# Side-chain recognition in a minibinder for phosphopantetheine adenylyltransferase

The target is phosphopantetheine adenylyltransferase from Alphaproteobacteria.

Target sequence: MLKGFYPGSFDPLTFGHLDIITRGLSLVNSLVIGVGVSATKKPIFTIEERLEMISLEISNCLPDQVDKVQVVAFEGLMVHAAEQYGANVILRGLRNTGDFNYETQMANINRQTSSPVETVFLAASPEISHISSTQVRQIAQLKGDVSMFCPTSICEKLKAKLN

Starting binder: SYEDLFEELIKNKEVRKIFNKDPDKLGELFAAFSDSDDDDDDEKLFELAEFILEFAKKGNEEGLKEALAAFAKFLGIDFDFQ

Modelled complex:
């Protein structure tokens, strides 16, 4: 009945993303994870790599809910992608006041599209609110340990990609 | 690609019209976008850039102004739209 759309770059997927996915699945009957093709200036992973990495971690972390999750690439507006996949809501995570300020402006902008898709916000859990893909990439580029921020499979792919 | 999206933004006639009275501000905006190095910021800026292009394509001046204002504000650049 209720279908969610969770957009992002996922370059790479972090525990912060997994927290939102897990909690989002308690609110919706099914979830489409939308990976933006042009989501960063300097992507570390190809779109295909990001899709595969997310799918693997969903199977590992949420084996009983794999049937409820679809992982797709999208281009253009997130509201149009959400509509394309029949989603009723877009899920967004809020880590801090900066995210809140951005998302309130985005709500006004979304009204200009006349899309019927609603946006639902989940406040980040305190223990993972500091995690971002940017932080992960920066630490990994300095040969630092990112295991507190990402699953092991992603840490290994970062290490291999950034050697 | 980033370069394709960026080039499309700076060449867009409807975007250029908004900055007709202050073309230096348009340059300042895109220089700040190019200099941004936070991937979380990139996601938000790319989301806004897609809205800017869509509203320009559709001729939605109010949406275009709101998306540009959000884009500029996110980059810390003062720009007043009516």

All structures and outcomes here are computed rather than measured, so the predicted effects on binding may be mistaken.

## 1. Position 2

The first variant has threonine in place of the binder's Tyr2, in helix 1. By the score, it is level with the starting design, which remains the template for further mutations. Tyrosine rests against the target's Lys41. Threonine touches Ser38, Thr40 and Lys41 in that loop and hydrogen-bonds to the Lys41 backbone. The binder's Phe46 loses contact with Ser38, however, so the gains may be offset.

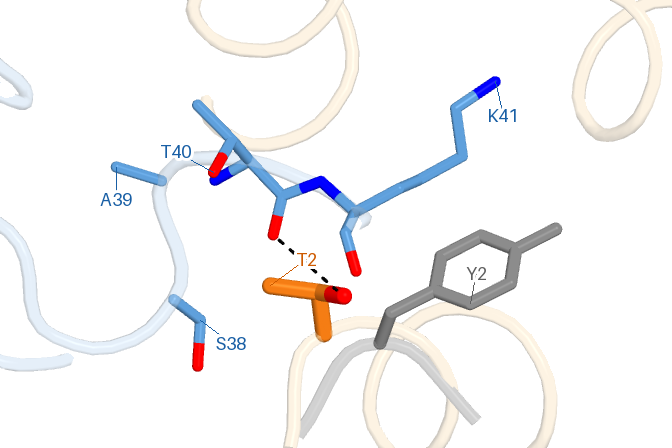
Threonine (orange) in place of Tyr2 (gray), with target residues Ser38 to Lys41 in blue. Here and below, any dashes link polar atoms that lie close in one sampled model; the text counts only contacts that most of the models share.

## 2. Position 43

Leucine in place of Glu43, in binder helix 4, makes no appreciable difference to the score and is not kept. Glutamate hydrogen-bonds to the side chain and backbone of the target's Ser9. Leucine cannot, but its nonpolar contacts extend to target Pro7, Ala39, Phe74 and Met78. Packing apparently compensates for the lost polar bonds.

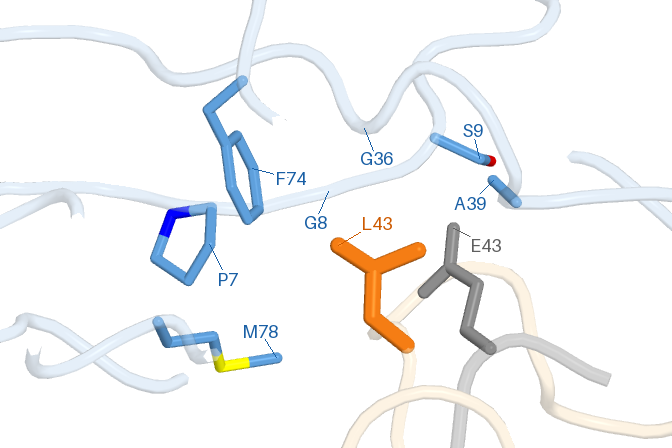
Leucine in place of Glu43, near target Pro7, Ser9, Ala39, Phe74 and Met78.

## 3. Positions 48 and 74

This variant carries isoleucine in place of Leu48 in binder helix 4 and leucine in place of Phe74 in helix 5. It roughly ties with the template, which stands. Both positions still touch the target's Tyr102, although isoleucine gives up the contact with Met106. Other hydrophobic shapes seem acceptable beside this tyrosine.

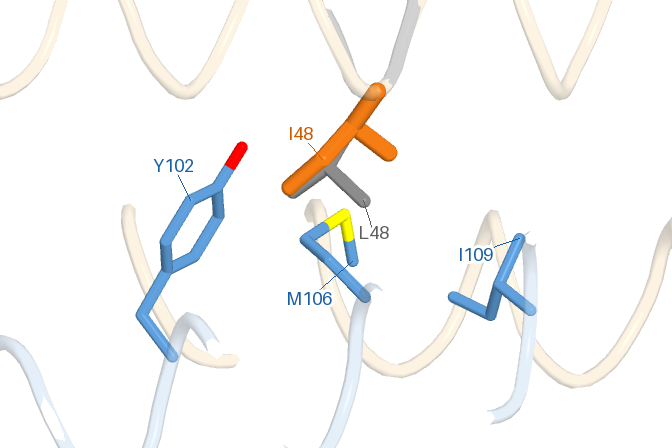
Isoleucine in place of Leu48, with target Tyr102, Met106 and Ile109.

## 4. Positions 33 and 63

With isoleucine in place of Phe33 in binder helix 3 and alanine in place of Gly63 in helix 5, the variant is inferior by the score and is dropped. Position 33 keeps its backbone hydrogen bond to the target's Lys41 but no longer lies against that residue. The binder's Asp42 and Phe46 also lose interactions with it, while the new alanine makes closer contact with target Gln112. A looser hold on the lysine's loop could explain the decline, but neither mutation is tested alone.

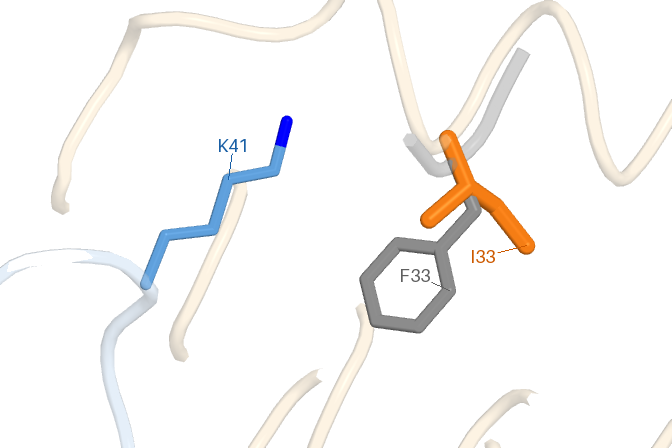
Isoleucine in place of Phe33, beside target Lys41.

## 5. Position 40

Glutamate in place of Asp40, early in binder helix 4, leaves the score about where it was, and the template is unchanged. Both acids form a salt bridge with the target's Arg95 and a backbone hydrogen bond to Thr134. The longer chain also reaches target Ser132, but the main interactions are the same.

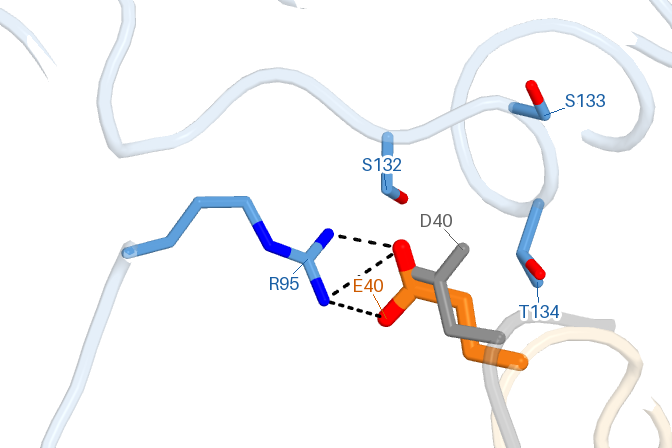
Glutamate in place of Asp40, with target Arg95, Ser132 and Thr134.

## 6. Positions 47 and 73

Tryptophan in place of Glu47 in binder helix 4, together with glutamate in place of Lys73 in helix 5, gives a variant that is superior by the score. It becomes the template.

Glu47 had touched the target's Met78, paired with Arg92 and hydrogen-bonded to Tyr102. The broad indole ring instead lies against target Pro7, Gly8, Phe74, Met78 and Arg92, a largely nonpolar site. The arginine keeps an acidic partner, because the binder's Glu43 takes over the salt bridge. Meanwhile, Glu73 hydrogen-bonds to target Gln105, which lysine only grazed. Filling the nonpolar site is a plausible source of the gain, though this pair does not separate the two effects.

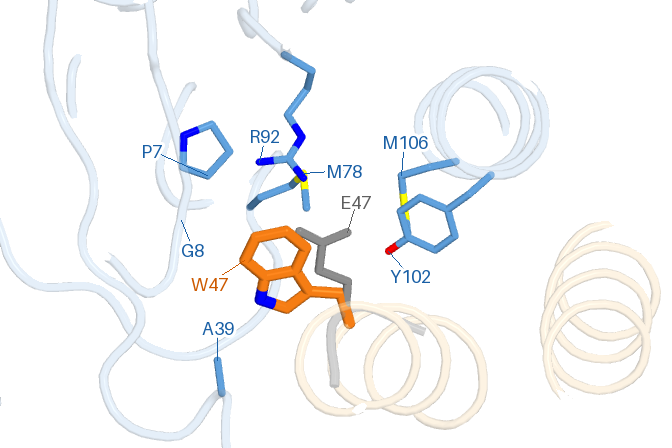
Tryptophan in place of Glu47, among target Pro7, Gly8, Met78, Arg92 and Tyr102.

## 7. Positions 40 and 42

Binder helix 4 now receives glutamate in place of Asp40 and lysine in place of Asp42. The score hardly moves, and neither is retained. Glu40 preserves the salt bridge to the target's Arg95 but approaches the like-charged Asp99. At position 42, attraction to target Lys41 turns into a close meeting of positive charges. The binder's Glu3 forms a new salt bridge with Lys41, which may soften the cost.

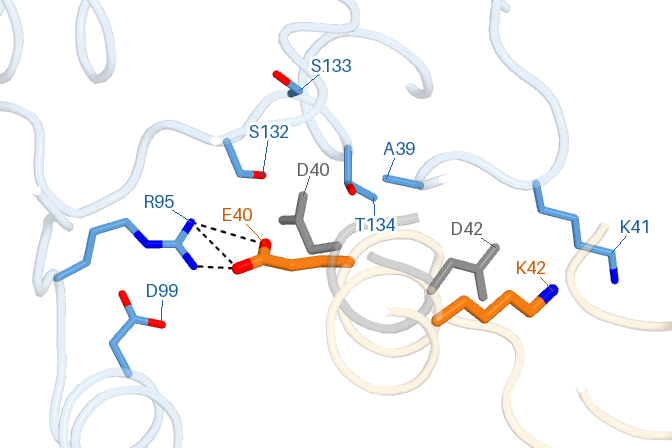
Glutamate in place of Asp40 and lysine in place of Asp42, with target Lys41, Arg95, Asp99 and Thr134.

## 8. Position 50

A variant with aspartate in place of Glu50, in binder helix 4, is comparable to the template by the score and is set aside. Either acid rests on the target's Gly76, so this loop contact seems not to need the extra methylene.

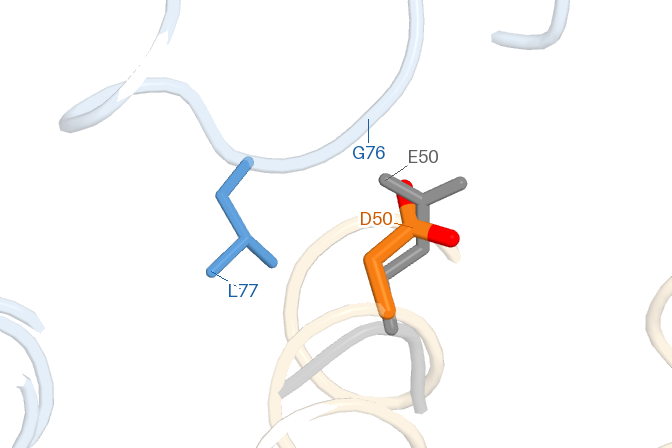
Aspartate in place of Glu50, beside target Gly76 and Leu77.

## 9. Positions 1 and 43

Here the binder has glutamine in place of Ser1 at its N-terminus and tyrosine in place of Glu43. The result is inferior by the score, so the template stays. Serine only brushed the target's Ser38, and glutamine finds no lasting partner. Tyrosine touches target Ser9 and Ala39 but forfeits the hydrogen bonds to both and the salt bridge to Arg92. The binder's Asp39 also loses its bridge to target Arg137.

Leucine was tolerated at position 43 on the earlier template, so polarity alone is an incomplete explanation. The ring may fit poorly, or the acid may matter more now that it serves Arg92. An effect of the glutamine cannot be excluded.

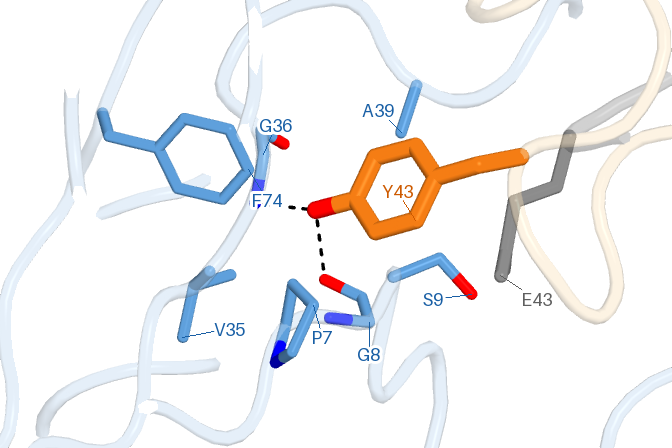
Tyrosine in place of Glu43, near target Pro7, Gly8, Ser9 and Ala39.

## 10. Position 73

Arginine in place of the binder's Glu73 is neither superior nor inferior by the score, and glutamate is retained. The hydrogen bond to the target's Gln105 dwindles to a glancing contact. That both the bond and the negative charge can go suggests that tryptophan supplied most of the gain in variant 6.

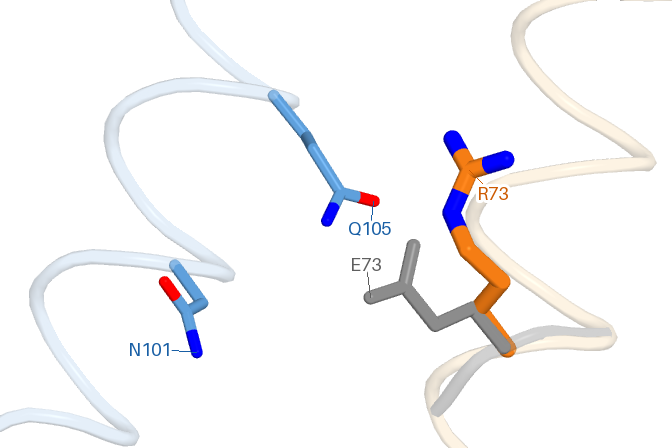
Arginine in place of Glu73, with target Asn101 and Gln105.

## 11. Position 55

Tyrosine in place of Phe55, in binder helix 4, proves inferior by the score and is discarded. Both rings lie against the target's Ile109, Gln112 and Thr113, and the added hydroxyl hydrogen-bonds to the backbone of Ile109 and Thr113. However, the binder's Asn60 loses its bond to the backbone of target Gln112. That loss, or the cost of stripping water from the hydroxyl, may outweigh the new bonds.

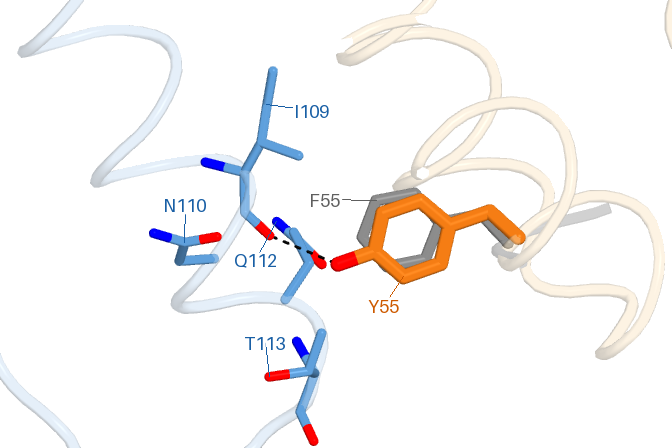
Tyrosine in place of Phe55, against target Ile109, Gln112 and Thr113.

## 12. Position 66

The next variant has methionine in place of Glu66, in binder helix 5. By the score it is superior, and it takes over as the template. Glutamate scarcely reached the target's Asn108, Ile109 and Gln112, whereas methionine settles against all three. A flexible, uncharged chain probably covers Ile109 better than a carboxylate that prefers water. The gain comes despite a lost salt bridge between binder Asp40 and target Arg95.

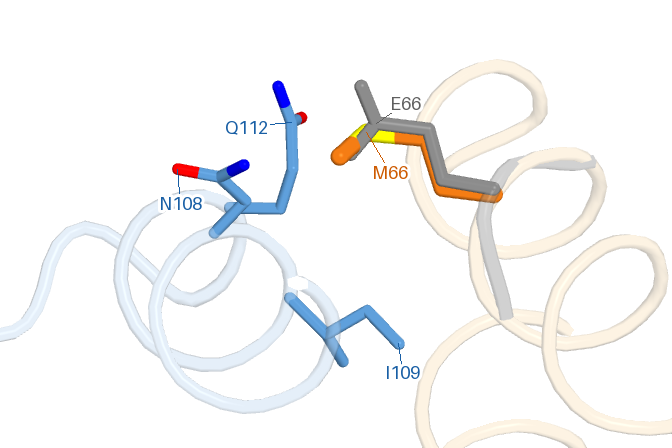
Methionine in place of Glu66, with target Asn108, Ile109 and Gln112.

## 13. Position 46

With tryptophan in place of Phe46, in binder helix 4, the score is essentially unchanged, as is the template. Tryptophan keeps the contacts with the target's Ser38 and Ala39 and adds a hydrogen bond to the Ser38 backbone. The binder's Glu50 loses one to the backbone of target Gly76, perhaps evening the balance.

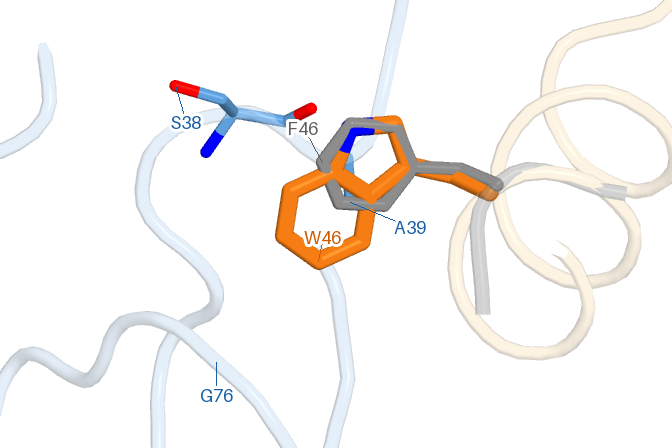
Tryptophan in place of Phe46, beside target Ser38, Ala39 and Gly76.

## 14. Position 51

Leucine in place of Phe51, in binder helix 4, is superior by the score and is carried forward in a new template. Phenylalanine touched the target's Leu77, Val79, Met106, Ile109, Asn110 and Thr113. Leucine keeps only Leu77, Met106 and Ile109, all hydrophobic. Elsewhere, hydrogen bonds return between binder Phe33 and target Lys41, and between binder Asp38 and target Thr134. The smaller side chain may let the binder seat more comfortably, although the local contacts alone do not explain the gain.

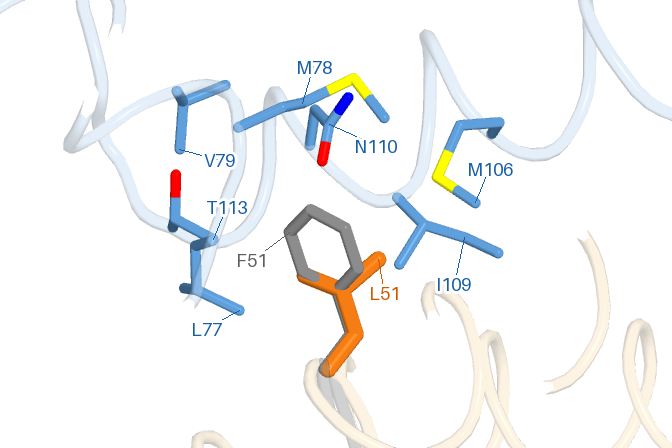
Leucine in place of Phe51, among target Leu77, Val79, Met106, Ile109, Asn110 and Thr113.

## 15. Positions 40 and 50

Combining glutamate in place of the binder's Asp40 with aspartate in place of Glu50 yields a near tie by the score, and the template holds. Position 40 trades a side-chain hydrogen bond to the target's Thr134 for a salt bridge to Arg95. The shorter acid at position 50 loses the bond to the backbone of target Gly76 and only skims that loop. As with the separate mutations, chain length seems to matter little.

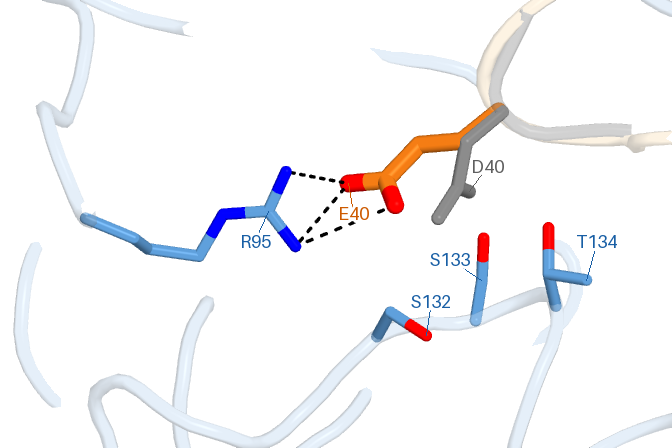
Glutamate in place of Asp40, near target Arg95, Ser132, Ser133 and Thr134.

## 16. Position 70

Leucine in place of Ala70, in binder helix 5, matches the template by the score and is not adopted. Alanine touches the target's Gln105, and leucine also reaches Tyr102 and Ile109. Other binder residues already cover those two, which may leave little to gain.

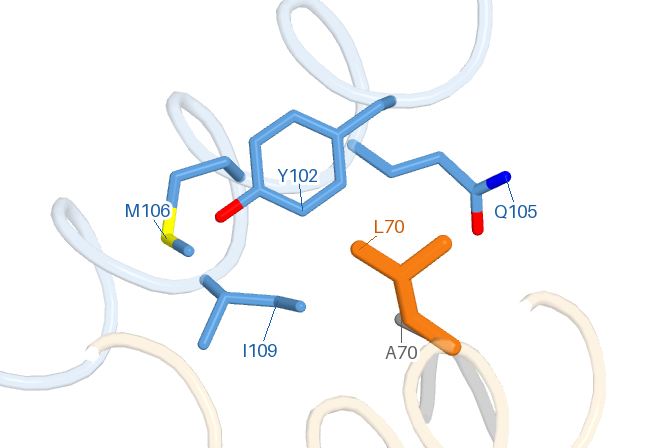
Leucine in place of Ala70, with target Tyr102, Gln105, Met106 and Ile109.

## The resulting design

The best design is variant 14, which carries Trp47, Leu51, Met66 and Glu73. It is far superior to the starting binder by the score, and its interface is predicted with confidence.

Final sequence: SYEDLFEELIKNKEVRKIFNKDPDKLGELFAAFSDSDDDDDDEKLFWLAELILEFAKKGNEEGLKMALAAFAEFLGIDFDFQ

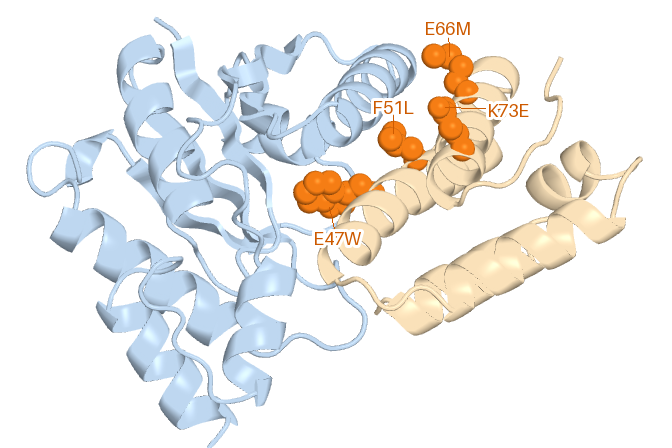
The final complex, with the target in pale blue, the binder in pale orange and the side chains that differ from the start as orange spheres.

## What the target favors

The predictions favor a well-fitted nonpolar center on binder helices 4 and 5. Position 47 suits a large aromatic against the target's Pro7, Gly8, Phe74 and Met78. Around target Ile109, the preferred binder residues are leucine at 51, phenylalanine at 55 and methionine at 66. Hydrophobic side chains at binder positions 48 and 74 cover target Tyr102, with some freedom of shape.

Polar contacts flank this center in the model. Binder Glu43 engages target Ser9 and Arg92, and binder Lys44 pairs with target Asp99. The binder's acidic residues 38 to 40 meet target Thr134 and Arg137, while its backbone at 33, 34 and 36 holds target Lys41. Binder positions 2, 40, 46, 50, 70 and 73 accept the alternatives tried without clear benefit.

The predictions disfavor a hydroxyl on the ring at binder position 55 and a return to the bulkier phenylalanine at 51 or the charged glutamate at 66. Isoleucine at 33 with alanine at 63, and glutamine at 1 with tyrosine at 43, are best avoided as pairs, though the individual culprits are uncertain. Overall, predicted binding to this target appears to depend more on the fit of nonpolar side chains than on added contacts or hydrogen bonds.